Redesigning a minibinder against NusB, step by step

Target, the transcription antitermination protein NusB from Alphaproteobacteria: MPKQDINTQRRRLARLSAIQALYQMELADQKSKRVVRDFNDHWFDNAAKSGNVTADREFFELIVLGVVAEQDAVDAAISAKLNAKWKIHRLDITLRAIMRCGAYEILRMFDVPGVVIVDQYVGLARDFYEGNEPNFVNAALDKLAREYRTAEFGITDSMAKPADVPEDTPLDG

Starting binder, 80 residues: MKLTSEEEVEIQLEALEELLEELLKNGKLTKSTLATVYNIFWKFAVPILAKGDPELVYDAFVRFAKLIREARREARRRKQ

Predicted complex (target, then binder):
Amino acid sequence: MPKQDINTQRRRLARLSAIQALYQMELADQKSKRVVRDFNDHWFDNAAKSGNVTADREFFELIVLGVVAEQDAVDAAISAKLNAKWKIHRLDITLRAIMRCGAYEILRMFDVPGVVIVDQYVGLARDFYEGNEPNFVNAALDKLAREYRTAEFGITDSMAKPADVPEDTPLDG
Amino acid sequence: MKLTSEEEVEIQLEALEELLEELLKNGKLTKSTLATVYNIFWKFAVPILAKGDPELVYDAFVRFAKLIREARREARRRKQ
Repeated sequence: MPKQDINTQRRRLARLSAIQALYQMELADQKSKRVVRDFNDHWFDNAAKSGNVTADREFFELIVLGVVAEQDAVDAAISAKLNAKWKIHRLDITLRAIMRCGAYEILRMFDVPGVVIVDQYVGLARDFYEGNEPNFVNAALDKLAREYRTAEFGITDSMAKPADVPEDTPLDG
Repeated sequence: MKLTSEEEVEIQLEALEELLEELLKNGKLTKSTLATVYNIFWKFAVPILAKGDPELVYDAFVRFAKLIREARREARRRKQ
């Protein structure tokens, strides 16, 4: 099987790490600096010493610290794409972390196409969930990308609609 | 005979699962005890994993998150 580009693998590890960092922060009530240190000291440094591929550390830190620094804007952007009945704090912790990381990349990190960002976070959601959660991530992040990345998605601004968030699918949480 | 990285991961994850089950049985699955579970994961499991295939670390994080989620769901059921 041909290997993915090393940068792709390093960024995938960074995205997983960012999701897990946010999860640990919320679940165990730990601050971002402490959690980032856990990843650097126990995973990334040890992987590097062993000659193994390690996460893109700058990308990882940019996502985690960016989500923390801009959480209100990130949450507002996500909430605007959810059904009025859904609140971001009602989401399962892992799902919230996935949504926050994906939204932050869409809002702030223009070196990656929005379609790629959505695909990456849907794939990560599939690793954590066996239900409809990946479809929820796809619908919400696709709507967000279509609003903030209009040039990437084409030209029918007034007629283009984001993919609908599944309104009838309850979230476990 | 030496254990493979995969076998050491399994031993560590099984130990973490047993700890979670004990915390659940005793009604002690809290933010503080989960912080302890994370500390054990970071100090004992992750350094071993980091020496192996990065996909092992990826898989371990996913499995660990699923273990915690299931434990929290079970704790909620027992409060009913």

The site is mostly helical. NusB presents aromatic side chains (Tyr23, Phe39, Trp43, Phe128) and leucines (Leu13, Leu16, Leu27) among polar residues such as Gln24 and Asp127, and the binder meets them with its second and third helices. All structures and binding effects here are computed predictions rather than laboratory measurements. Each step modifies the running best and is compared with it, and only improvements are carried forward.

Status of K43F: predicted affinity retained from the starting design. On binder helix 2, Lys43 only grazes target His42, whereas phenylalanine rests against it. The added contact brings no clear benefit, so the lysine stays.

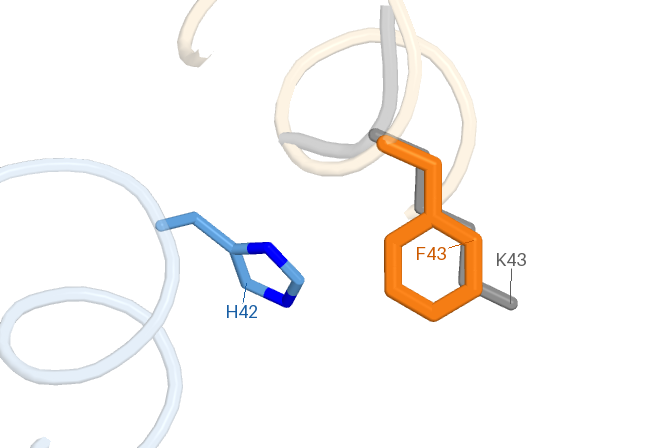
K43F beside target His42, with the old side chain in gray, the new one in orange and target residues in blue. Here and below, any dashes link polar atoms that lie close in one sampled model; the text follows the consensus of the predictions, so the two can differ.

Think of A65F as a large downgrade to predicted binding. Ala65, on binder helix 3, sits against target Phe128. The new ring also reaches target Tyr23, but binder Phe61 loses target Phe39 and binder Ile68 loses target Leu27. The extra bulk probably keeps its neighbors from settling onto the surface.

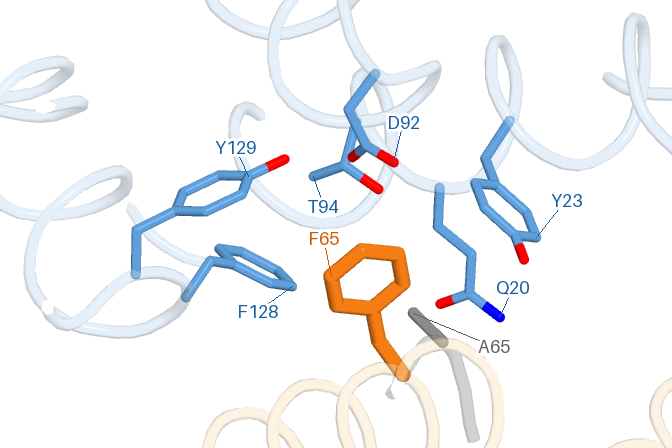
A65F with target Gln20, Tyr23, Phe128 and Tyr129.

The L49V variant is predicted to bind the target far better and becomes the running best. Leu49, on binder helix 2, has no steady partner, while valine nestles against target Trp43, Asn46 and Ala47. The hydrogen bond to target Gln24 also passes from binder Trp42 to Tyr38. The shorter, branched side chain seems to fit this patch better, showing that a smaller residue can make more contact.

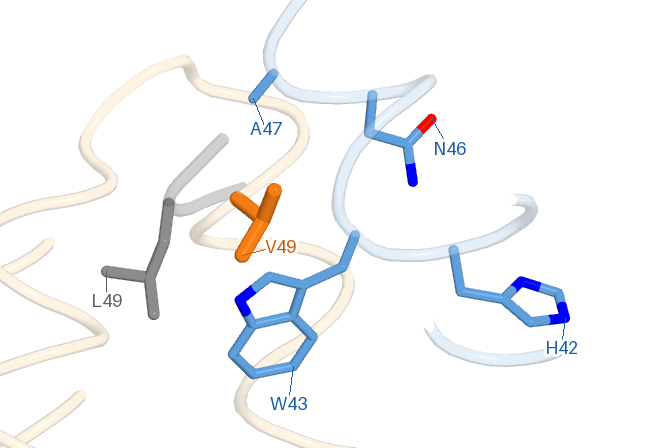
L49V with target His42, Trp43, Asn46 and Ala47.

Status of D53A+V57A: modelled affinity improved over the running best, so both are carried forward. Binder loop residue 53 gives up a marginal contact with target Asn52, and Ala57 on helix 3 still touches target Trp43. Binder Tyr58 gains a hydrogen bond to that tryptophan, and binder Arg73 a salt bridge with target Glu133. Trimming residue 57 may give the tyrosine room, but neither substitution is tested alone.

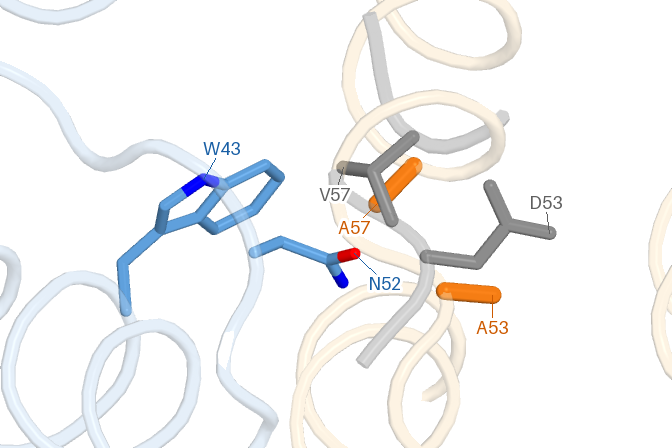
D53A+V57A with target Trp43 and Asn52.

Think of N39E+K66R as neutral for predicted binding. On binder helix 2, residue 39 loses its hydrogen bond to target Gln30. On helix 3, Arg66 only skims target Phe128, where the lysine lay against it. Binder Arg69 gains a salt bridge with target Asp92, which may offset these losses.

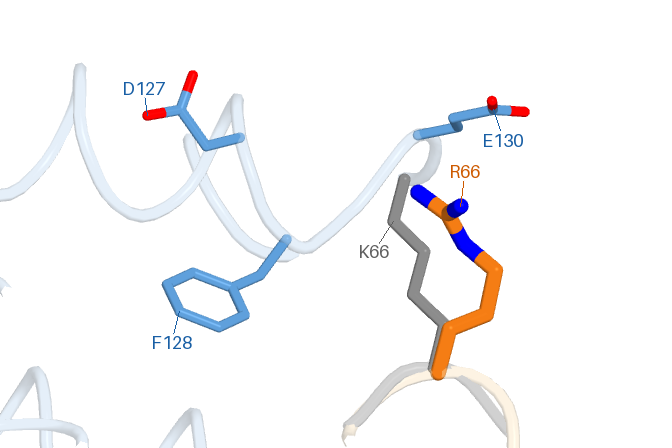
K66R with target Asp127, Phe128 and Glu130.

The F41L variant is expected to bind far worse. Phe41, on binder helix 2, only brushes target Gln20, and leucine makes no lasting contact, so direct interactions explain little. However, binder Tyr38, Asn39 and Trp42 lose contacts with target Ala28, Gln30 and Gln24, respectively. The ring may support the helix that presents them.

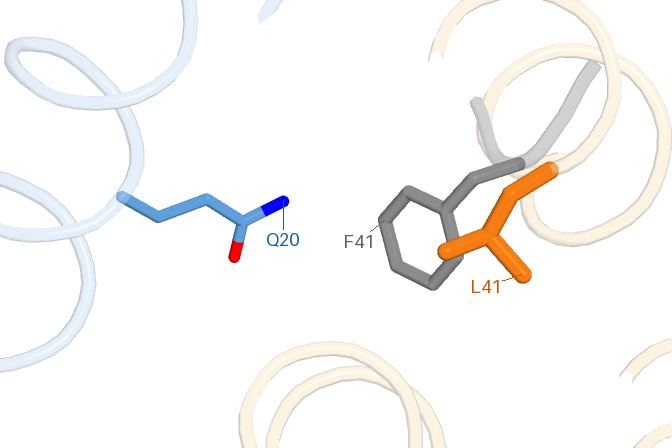
F41L with target Gln20.

Status of R73E: predicted affinity sharply diminished. Arg73, on binder helix 3, pairs with target Glu133 and hydrogen bonds to the backbone of target Pro170 and Asp172. Glutamate gives these up and puts a negative charge near target Asp92, and the binder shifts position. Repulsion from this acidic region is a plausible cause.

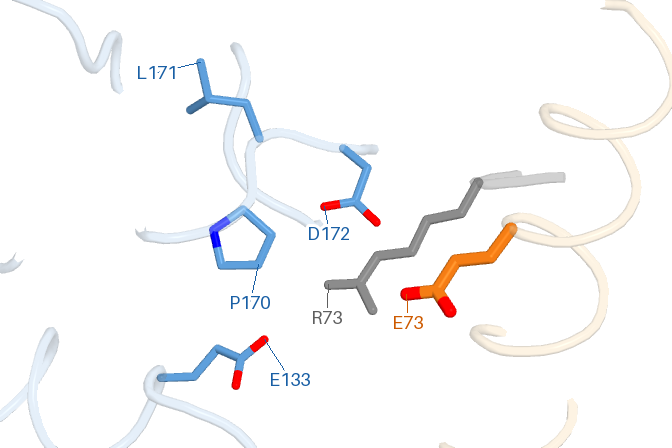
R73E with target Glu133, Pro170, Leu171 and Asp172.

Think of Y58F+I68Y as a downgrade to computed binding. Both sit on binder helix 3. Phe58 keeps the tyrosine's packing but, lacking the hydroxyl, loses the hydrogen bonds to target Ser17 and Trp43. Binder Tyr68 reaches beyond target Leu27 to Tyr23 and Ile93, while binder Leu34 loses its hold on that leucine. Either the missing hydrogen bonds or crowding could be responsible.

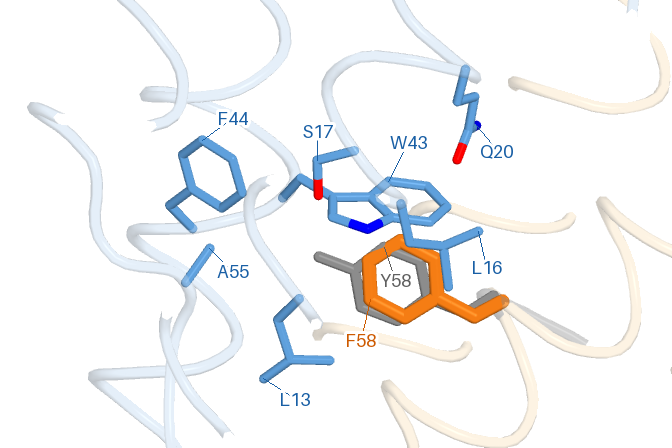
Y58F with target Leu13, Leu16, Ser17 and Trp43.

The A50L variant is predicted to bind about as well as the running best. Either side chain on binder helix 2 touches target Asn46, and the extra carbons find no new partner. Alanine stays.

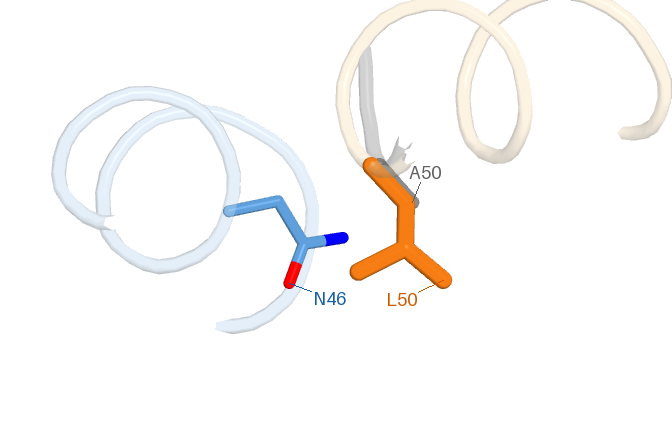
A50L with target Asn46.

Status of K31R+R69S: modelled affinity retained. On binder helix 2, Arg31 turns a simple contact with target Asp29 into a salt bridge. On helix 3, Ser69 hydrogen bonds to target Asp92 but lets go of target Tyr129 and the Phe128 backbone. Binder Arg73 also loses its salt bridge. Gains and losses may cancel, or each may matter little.

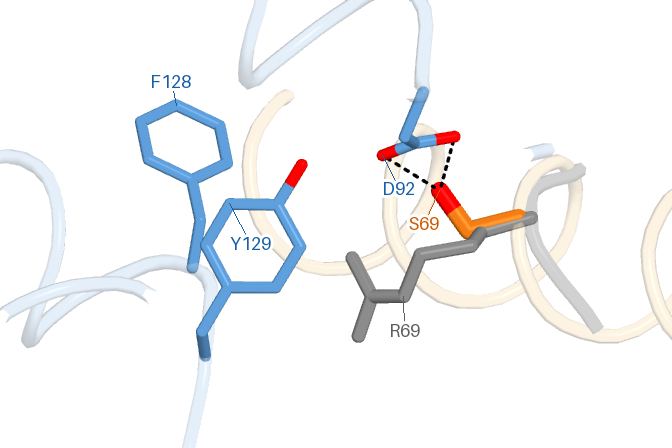
R69S with target Asp92, Phe128 and Tyr129.

Think of F41E+I68V as a downgrade to predicted binding. Binder Glu41 finds no steady partner, and the shorter Val68 leaves target Leu27 and only just reaches Tyr23. Binder Tyr38 and Asn39 lose the same contacts as with F41L. That fits a supporting role for Phe41, though the valine may share the blame.

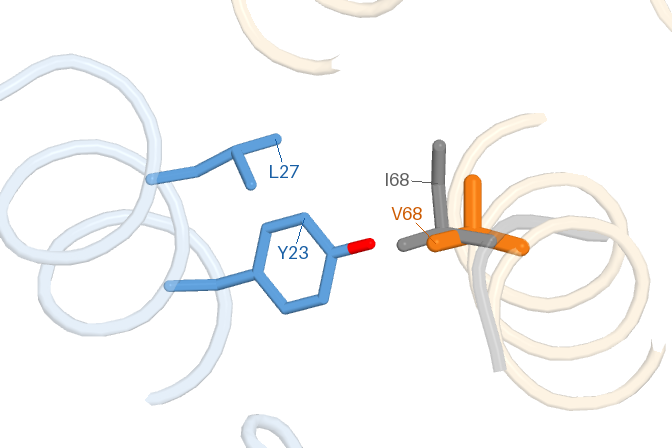
I68V with target Tyr23 and Leu27.

The T30N+E55D variant is expected to bind about as well. Binder loop residue 30 does not engage the target in either form, and shortening residue 55 on helix 3 removes only a glancing contact with target Gln9. Both look peripheral.

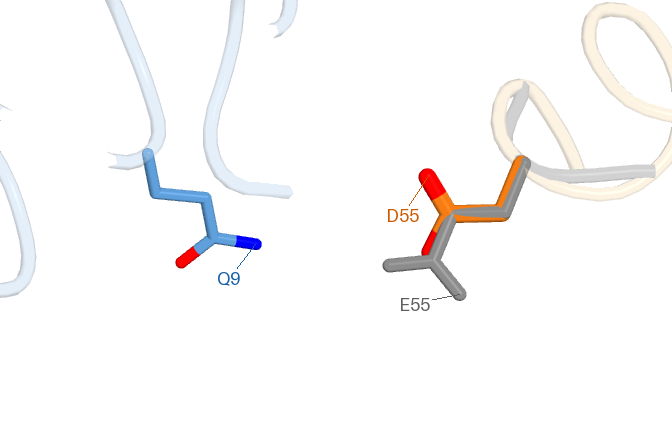
E55D with target Gln9.

Status of F61I+R76E: computed affinity greatly diminished. On binder helix 3, Phe61 lies among target Gln20, Tyr23 and Phe128, while isoleucine meets target Leu16 and Trp43 in a displaced complex. Further along, binder Arg76 holds target Asp172 by a salt bridge and Gly173 by a backbone hydrogen bond, and glutamate keeps neither. Losing the ring and reversing the charge could each hurt.

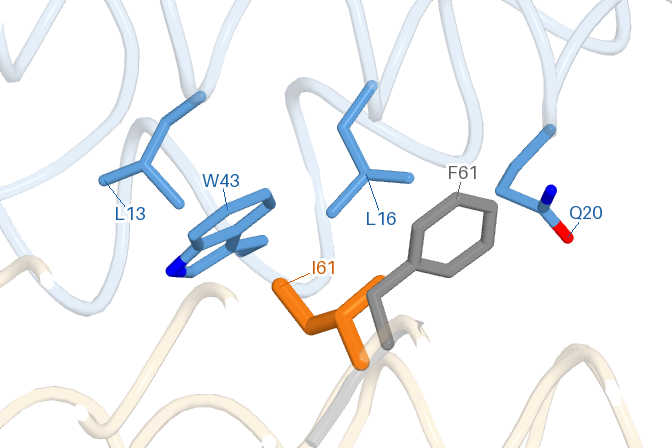
F61I with target Leu13, Leu16, Gln20 and Trp43, the old binder superimposed on the new pose.

Think of A65F, now made on the current running best, as again a large downgrade to predicted binding. Alanine fits against target Tyr23 and Phe128, whereas the ring meets target Asp92, Thr94, Phe128 and Tyr129. Binder Ile68 once more loses target Leu27, and binder Lys66 loses target Phe128. The same result in two backgrounds suggests that space here is tight.

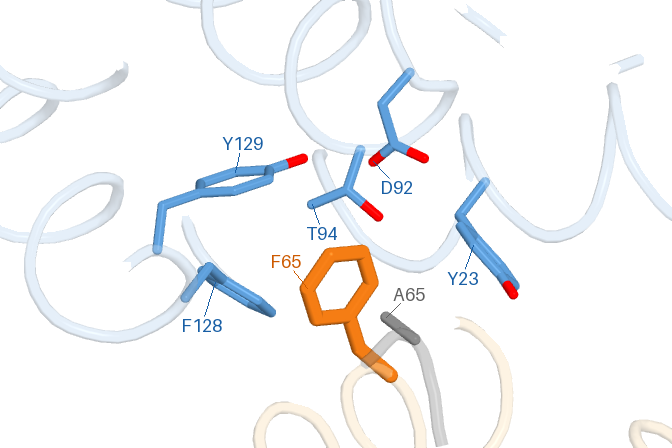
A65F with target Tyr23, Asp92, Thr94, Phe128 and Tyr129.

The R73M variant is predicted to bind about as well. Methionine keeps none of the arginine's contacts with target Glu133, Pro170 and Asp172, so these appear dispensable. The harm from R73E therefore more likely comes from adding a negative charge than from removing the arginine.

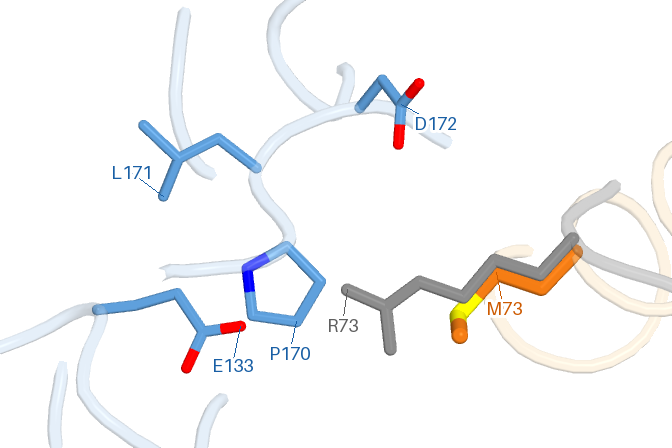
R73M with target Glu133, Pro170, Leu171 and Asp172.

Status of K31Q: modelled affinity retained. Binder Lys31 leans on target Asp29, while glutamine hydrogen bonds to the backbone of target Glu26 and Leu27. This position seems to accept several long polar side chains.

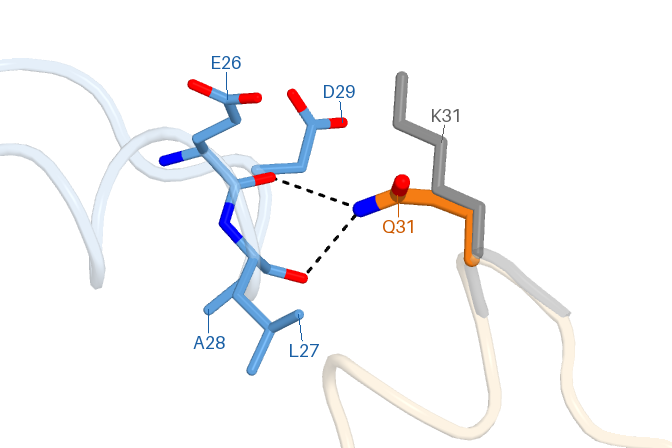
K31Q with target Glu26, Leu27, Ala28 and Asp29.

Think of A50L+F61S as a severe downgrade to predicted binding. The binder can no longer be placed reliably, so its new contacts are unknown. Since A50L alone is neutral, F61S is the likely cause: a small, polar serine can hardly replace a ring seated against target Gln20, Tyr23 and Phe128.

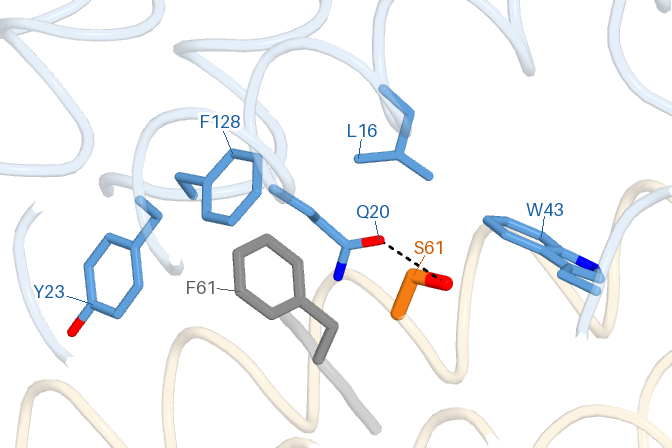
F61S with target Leu16, Gln20, Tyr23, Trp43 and Phe128.

The V62I+R73E variant is expected to bind far worse. On binder helix 3, Ile62 keeps the valine's contact with target Phe128 and adds Leu16 and Asp127. Binder Glu73 again lands near target Asp92, and the binder moves. R73E alone does similar damage, so the isoleucine's own effect remains unclear.

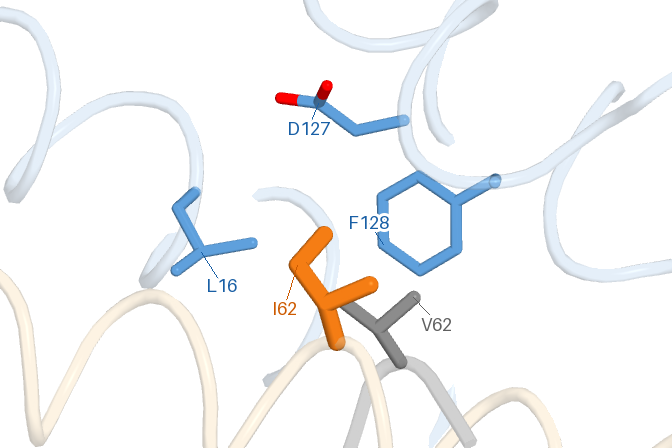
V62I with target Leu16, Asp127 and Phe128.

The overall best design carries L49V+D53A+V57A and is predicted to bind far better than the start: MKLTSEEEVEIQLEALEELLEELLKNGKLTKSTLATVYNIFWKFAVPIVAKGAPELAYDAFVRFAKLIREARREARRRKQ

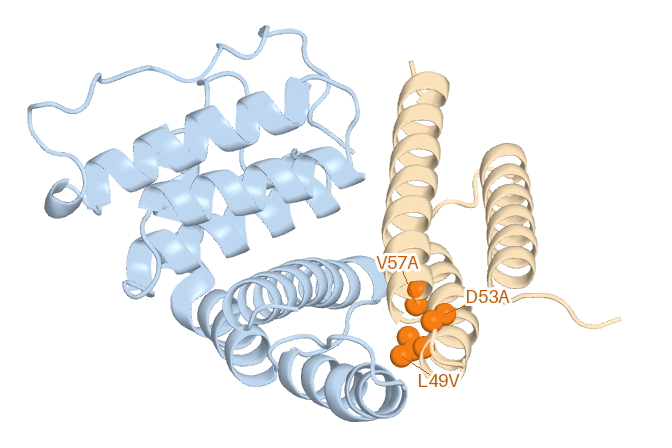
The final complex, with the target in pale blue, the binder in pale orange and the side chains that differ from the start as orange spheres.

For this target, the predictions favor closely fitted hydrophobic side chains around two aromatic patches. At target Trp43, they favor valine at binder position 49, along with alanines at 53 and 57, tested only as a pair. Binder Tyr58 adds hydrogen bonds there that may be worth keeping. At target Tyr23 and Phe128, they favor phenylalanine at binder position 61 beside a small alanine at 65. Binder Tyr38 and Trp42 also carry much of the modelled interface, though neither is varied, and Phe41 appears to support them. Binder Ile68 covers target Leu27, and both pairs that replace it fare worse.

Binder positions 30, 31, 39, 43, 50, 55, 66 and 69 tolerate the substitutions tried without gaining from them, and 73 accepts arginine or neutral methionine. The predictions argue against bulk at 65, removing the rings at 41 or 61, and negative charge at 73, and possibly 76, where the binder faces an acidic part of NusB.